Student: How does a nanobody grip a site where exposed backbone and greasy strand residues lie among charges of both signs? The target is a bacterial UPF0235 protein.

Target sequence: MAIPTWLRECADGVEVFIYVQPGAKKTELAGDHDGALKLRINAPPVDGKANAAVIAFLADRCGVSKGKVLLLSGDTARRKRLQVIGITAASVVKQLAR

Starting nanobody: EVQLVESGGGLVQPGGSLTLSCAASGFTNPIIRMAWYRQAPGKKRELVAGIFLDGDISYADSVKGRFTISRDNAKNSVYLQMNSLRAEDTAVYYCAAVAFDPRYGTNKRYWGQGTLVTVSS

Co-folded model of the target and the binder:
Amino acid sequence: MAIPTWLRECADGVEVFIYVQPGAKKTELAGDHDGALKLRINAPPVDGKANAAVIAFLADRCGVSKGKVLLLSGDTARRKRLQVIGITAASVVKQLAR
Amino acid sequence: EVQLVESGGGLVQPGGSLTLSCAASGFTNPIIRMAWYRQAPGKKRELVAGIFLDGDISYADSVKGRFTISRDNAKNSVYLQMNSLRAEDTAVYYCAAVAFDPRYGTNKRYWGQGTLVTVSS
């Protein structure tokens, strides 16, 4: 199975690379962007609100609780690396690449 | 200050048993998940077992049926009962905890310093 550049398999699920654009009218995926999956979010870029919105979107889209989504790096950057625990790469590709 | 302290490692013969313990302190939010990872020399750190606050448990295939994870929420502690130990179980075992970090608005993983388990004749 072909693994997108924005996705990496790991022992405890998958890692997802996201490029975040806050302040959008609605939250939506916007295709690949330089090794990351571009995500527009309807949230301001302040006080962890953008991070919370990214986590909520991934959890909802992947069908997992928010507790299974971790922000590994990019806490204050638009380029973020997240982990989704307990899910396969195939499932993530199906849910996020549509 | 968040702290995870592992204990219970040591030298044991093949077929033997050990119990690892990890005590968590300094967390202001509930610990959503506690887990054991291990790292043998020259190898990548790998998940051994994880347990969520809601009781959901996962094990690596290589330890299923031999290892049992449990947690005591009142003590903020996680345990790993290791039975039928093999030479390939030799590694440094790390406790990990996942909890919400309000500084970043997200869940973060915190690590202990590790406890060595050596399985040797």

Tutor: It must cover nonpolar surface while giving polar groups partners to replace water. All structures and outcomes here come from computation, not experiment. Numbering runs sequentially along each chain, with no antibody scheme, and "the parent" means the best design so far.

Student: In the binder's CDR3, Asn107 hydrogen-bonds to the backbone of target Lys66, Val69 and Leu71, Arg109 bonds to target Gln83, and both touch Leu70. Does N107Y with R109K hurt or help?

Tutor: It hurts predicted binding badly. No reliable pose emerges, and neither change can be blamed separately.

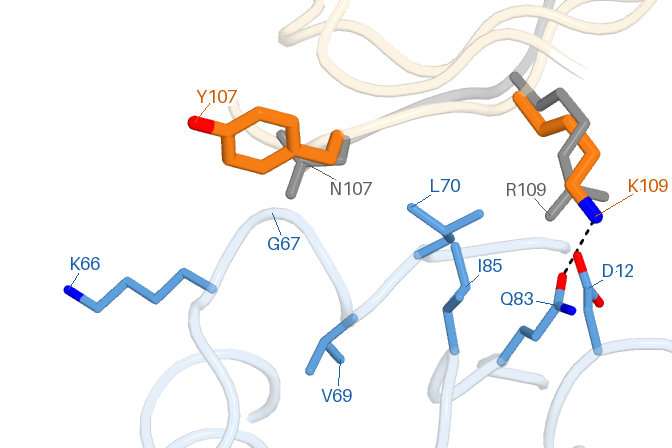
N107Y and R109K near target Lys66, Leu70 and Gln83, with old side chains gray, new ones orange and target residues blue. Throughout, dashed lines are the polar contacts of just the one model drawn; the description keeps to bonds found in a majority of the models.

Student: Phe52 in CDR2 rests against target Lys68 and Ile85. Does F52E outperform the parent?

Tutor: No, predicted performance is on par. Glu52 only grazes target Ser65 and Lys68, and binder Arg33 loses its salt bridge. Extra packing by binder Tyr104 and Thr106 may compensate.

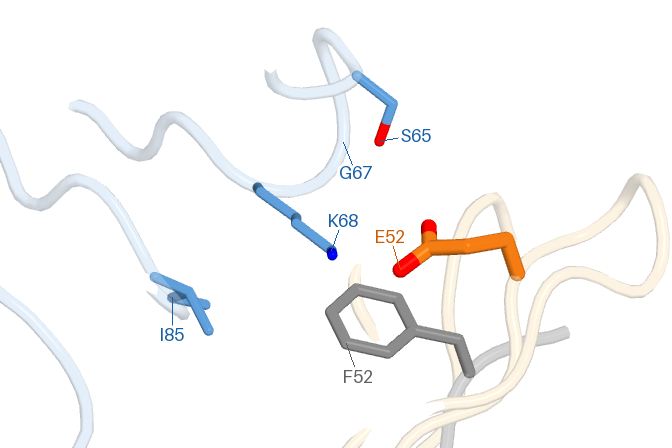
F52E beside target Ser65, Lys68 and Ile85.

Student: Is R109H alone an improvement, replacing the arginine on target Leu70 and Gln83?

Tutor: No, it's a predicted step backward, with uncertain placement. Histidine may lack the reach to both pack and hydrogen-bond.

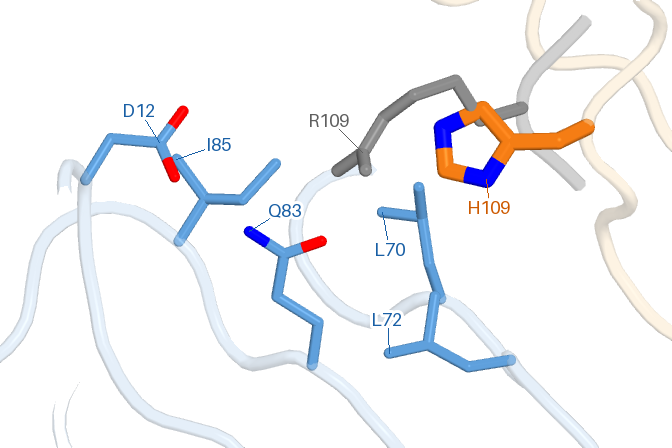
R109H near target Leu70 and Gln83.

Student: Asp56 in CDR2 forms a salt bridge with target Lys68. Does D56E hurt or help?

Tutor: It helps predicted binding, and this mutant becomes the parent. The same bridge remains; the extra methylene perhaps lets the charges meet more comfortably.

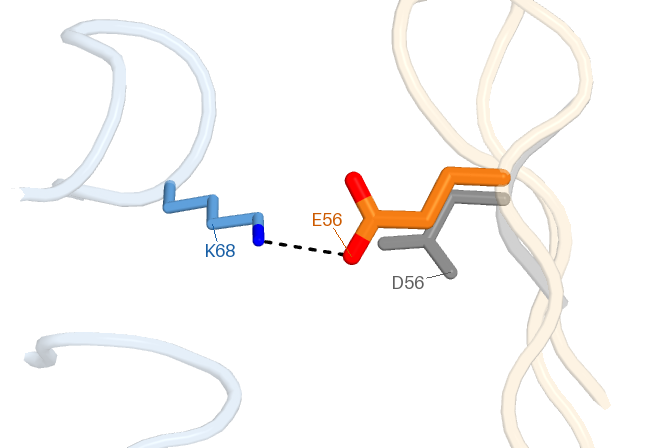
D56E beside target Lys68.

Student: Arg33 in CDR1 pairs with target Asp12 and touches Ile85. Tyr104 in CDR3 makes a backbone hydrogen bond to target Asn51 and lies against Asp75. Does R33I with Y104F outperform the parent?

Tutor: No, it falls far short in the prediction, without a dependable pose. Losing the charge pair is a plausible cause, though the changes aren't separated.

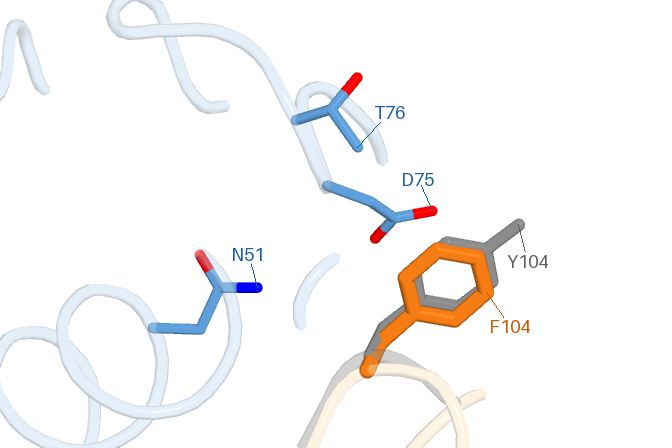
Y104F near target Asn51, Asp75 and Thr76.

Student: Is R33H with Y104R an improvement at those same contacts?

Tutor: No, it's a large predicted step backward. Arg104 could in principle pair with target Asp75, but no trustworthy structure supports that.

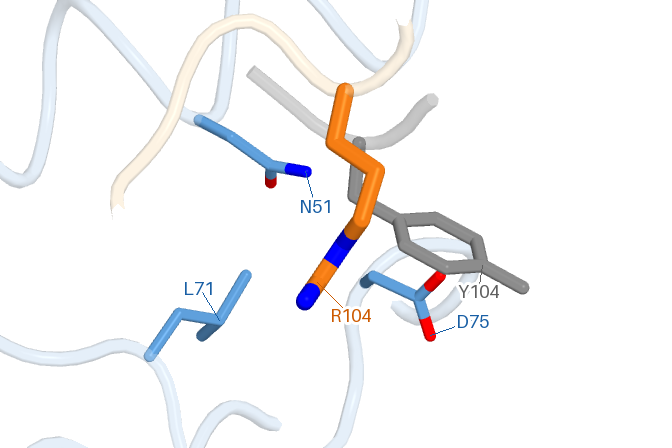
Y104R near target Asn51, Leu71 and Asp75.

Student: Val98 in CDR3 touches target Leu70. Does V98L hurt or help alongside Y104T, which removes the ring from target Asp75?

Tutor: The pair hurts predicted binding. Leu98 keeps its contact, but Thr104 only skims the target, and binder Lys108 loses its bond to target Leu71's backbone. The missing ring may be the cost.

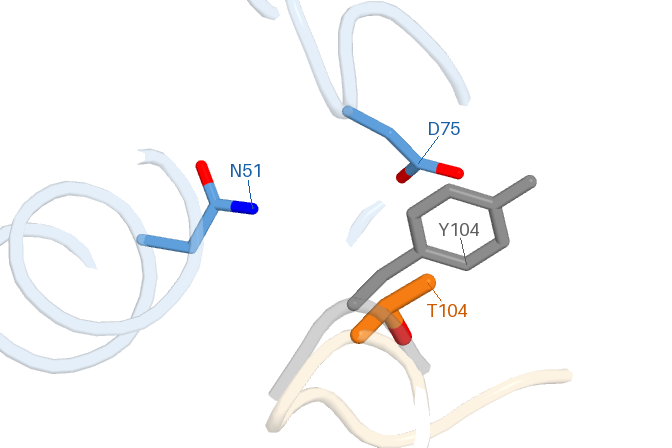
Y104T beside target Asn51 and Asp75.

Student: Binder Asn107 and Arg109 both lean on target Leu70. Does N107K with R109L beat the parent?

Tutor: No, it is predicted to do far worse, and no convincing pose appears. Leucine's side chain cannot hydrogen-bond to target Gln83, which may contribute.

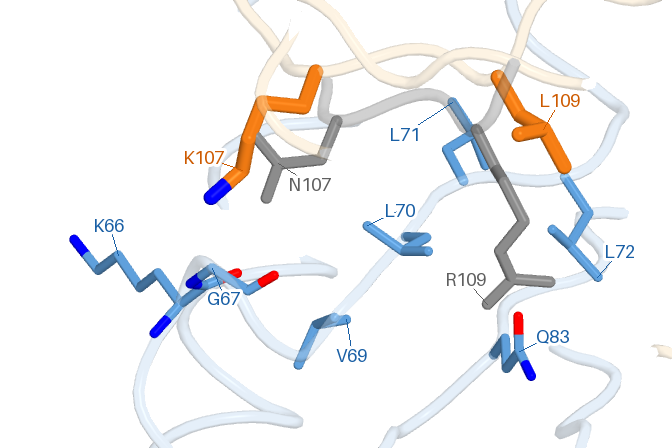
N107K and R109L near target Val69, Leu70 and Gln83.

Student: Is N107G an improvement, where the asparagine pairs backbone to backbone with target Leu71?

Tutor: No, it's a computed setback. Gly107 pairs with target Val69 instead, binder Thr106 and Lys108 lose their Leu71 contacts, and binder Tyr104 rearranges its own. Glycine's flexibility probably lets the loop slip along the strand.

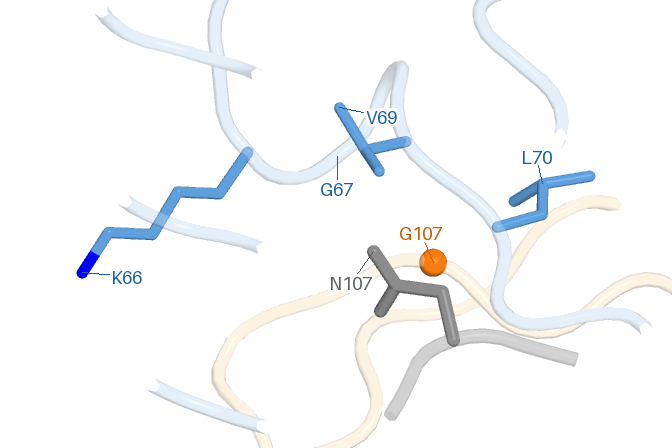
N107G near target Lys66, Val69 and Leu70.

Student: Binder Glu56 bridges to target Lys68, and Val98 touches target Leu70. Does E56L with V98M hurt or help?

Tutor: It hurts modelled binding. Met98 reaches target Ile85 as well as Leu70, but Leu56 hardly meets Lys68. The added packing apparently cannot repay the lost salt bridge.

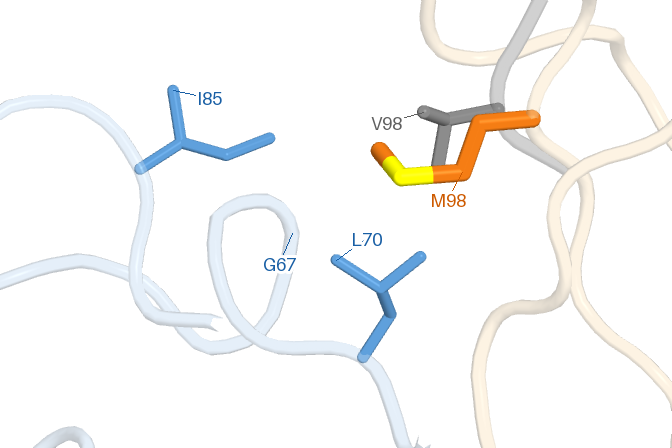
V98M near target Leu70 and Ile85.

Student: Does R33H alone, replacing the arginine on target Asp12 and Ile85, outperform the parent?

Tutor: No, it underperforms severely in the prediction, with no settled pose. Histidine is shorter and mostly neutral, so it probably cannot sustain the bridge.

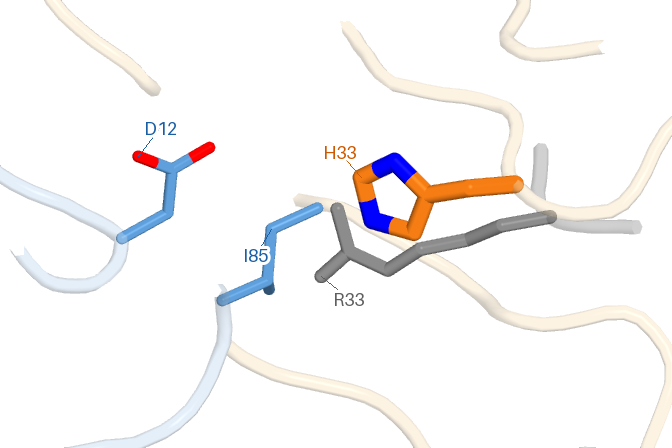
R33H beside target Asp12 and Ile85.

Student: Is R33F, facing those same residues, an improvement?

Tutor: No, it's a major predicted setback, again without reliable placement. A nonpolar ring might suit target Ile85, but offers Asp12 no countercharge.

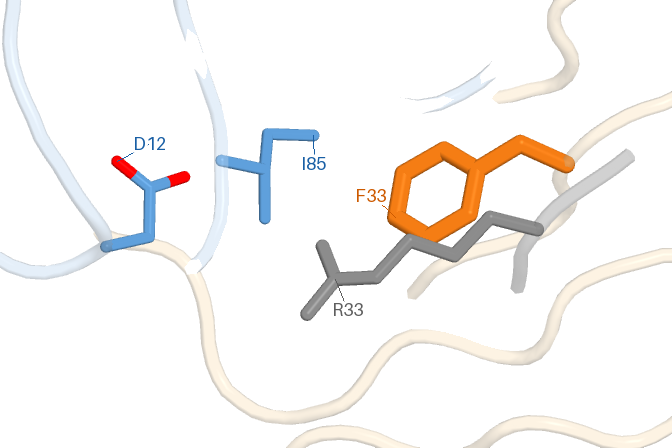
R33F beside target Asp12 and Ile85.

Student: In this parent, Phe52 touches target Lys68, while Thr106 in CDR3 touches target Ile55 and Leu71. Does F52W with T106V hurt or help?

Tutor: It helps predicted binding, and both changes carry forward. Trp52 covers target Gly67, Lys68 and Ile85, Val106 adds target Asn51 to its contacts, and binder Tyr104 gains target Thr76. A broader ring and a methyl in place of a hydroxyl plausibly suit these largely nonpolar patches, though neither earns separate credit.

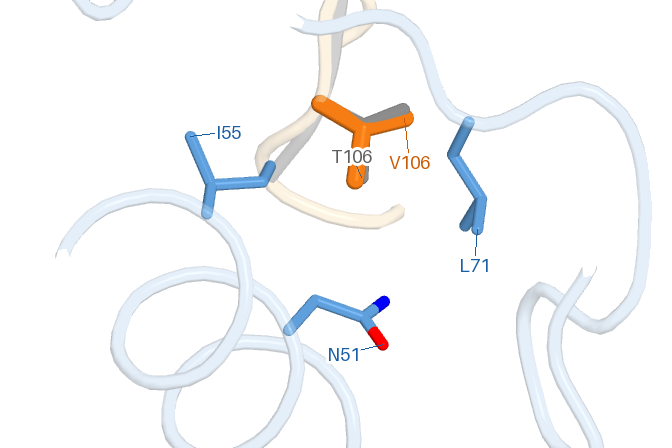
T106V among target Asn51, Ile55 and Leu71.

Student: With binder Arg33 on target Asp12 and Val106 against target Asn51, Ile55 and Leu71, does R33T with V106F outperform the parent?

Tutor: No, it is predicted to fare far worse, with no credible pose. Threonine cannot form the salt bridge, and phenylalanine may crowd valine's niche.

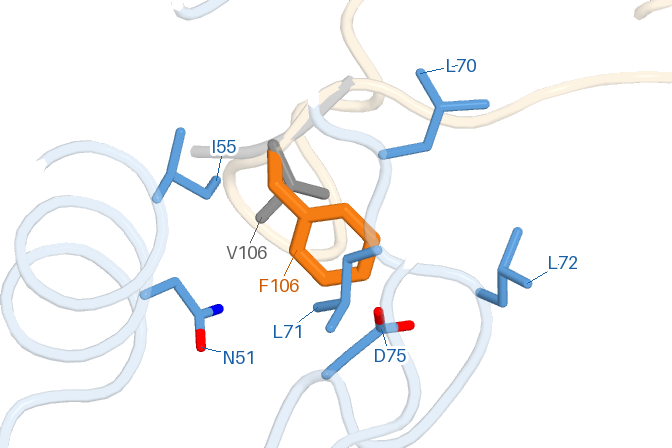
V106F laid onto the parent's pose, near target Asn51, Ile55 and Leu71.

Student: In CDR3, Ala99 has no steady target contact, while Lys108 bonds to target Leu71's backbone and pairs with Asp75. Is A99S with K108R an improvement?

Tutor: No, it's computed to be on par, so the parent stays. Ser99 finds no lasting partner, and Arg108 keeps only the salt bridge, suggesting that positive charge is what counts there.

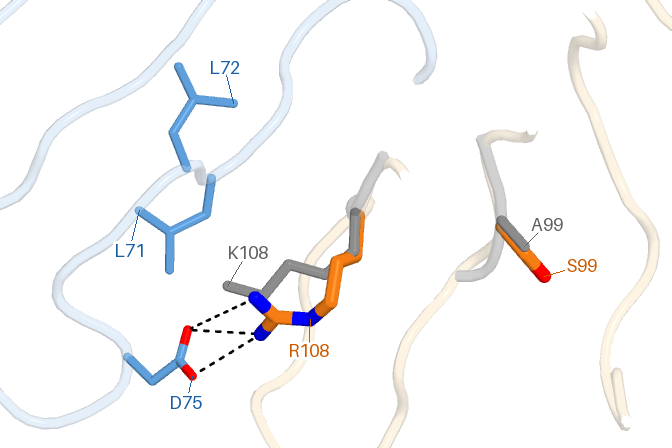
K108R and A99S with target Leu71, Leu72 and Asp75.

Student: Binder Tyr104 meets target Asn51, Asp75 and Thr76, and Asn107 bonds to the target's backbone. Does Y104K with N107L hurt or help?

Tutor: It greatly hurts predicted binding, leaving the pose unresolved. Removing the ring and the amide together may unsettle CDR3.

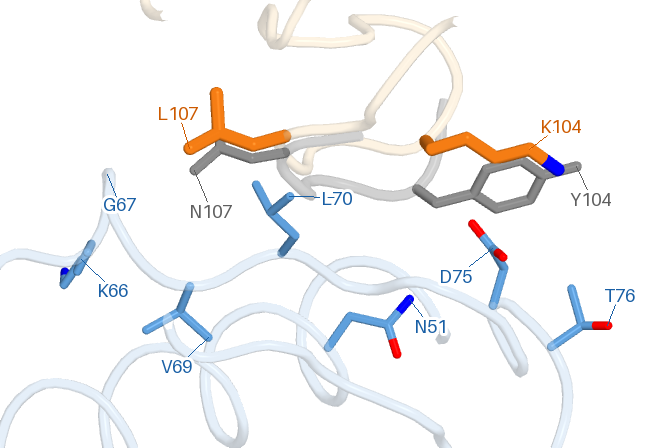
N107L and Y104K near target Asn51, Lys66, Val69 and Asp75.

Student: Binder Asn107 bonds to target Lys66, Val69 and Leu71, and Lys108 to target Leu71 and Asp75. Does N107Y with K108R outperform the parent?

Tutor: Yes, it does in the prediction, and becomes the parent. Tyr107 gives up asparagine's side-chain bonds but lies against target Lys66 and Gly67, keeping the backbone pairing with Leu71. Arg108 bridges to target Asp75, while binder Tyr37 loses contact with target Ala11. The ring's packing may explain the gain, though it isn't isolated. N107Y's earlier poor showing could reflect R109K or the different parent.

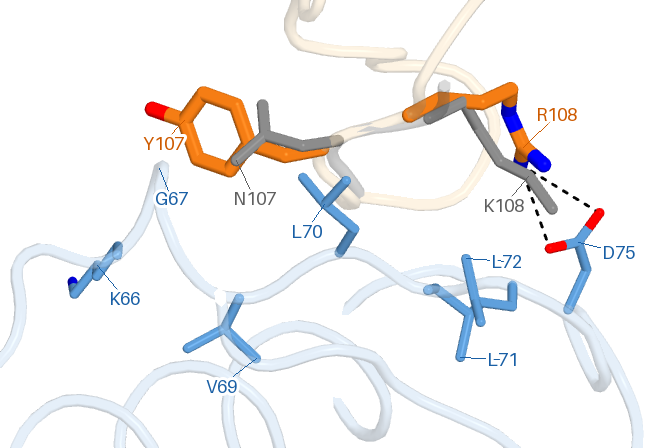
N107Y and K108R near target Lys66, Gly67, Leu71 and Asp75.

Student: Which design is best overall?

Tutor: That last mutant, carrying F52W, D56E, T106V, N107Y and K108R. It is predicted to bind far better than the start, with a confidently modelled interface.

Final sequence: EVQLVESGGGLVQPGGSLTLSCAASGFTNPIIRMAWYRQAPGKKRELVAGIWLDGEISYADSVKGRFTISRDNAKNSVYLQMNSLRAEDTAVYYCAAVAFDPRYGVYRRYWGQGTLVTVSS

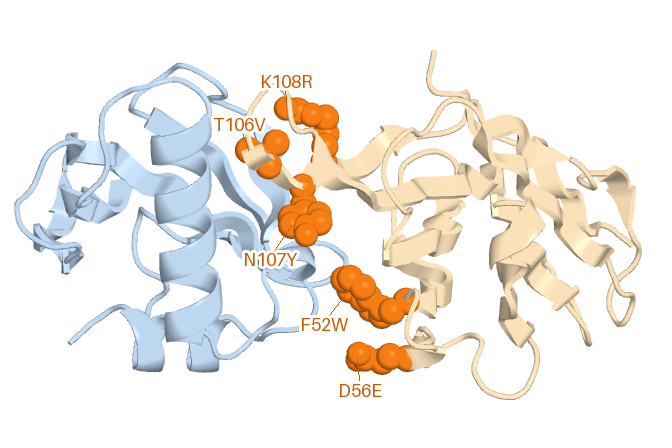
The final complex, target pale blue and binder pale orange, with side chains that differ from the start as orange spheres.

Student: So what does this target want from a binder?

Tutor: The predictions favor matched charges: binder Arg33 for target Asp12, supported by framework Tyr37 and Leu47; glutamate at 56 for target Lys68; and lysine or arginine at 108 for target Asp75. Between these, they favor CDR3 backbone pairing with target Leu71, with binder Val98 and Arg109 covering Leu70 and that arginine reaching target Gln83. Trp52, Tyr104, Val106 and Tyr107 supply the binder's further packing, although support for them comes from paired changes.

Above all, the predictions argue against replacing Arg33. They also disfavor replacing Arg109 or putting glycine at 107, and, less conclusively, giving up Tyr104 or the acid at 56.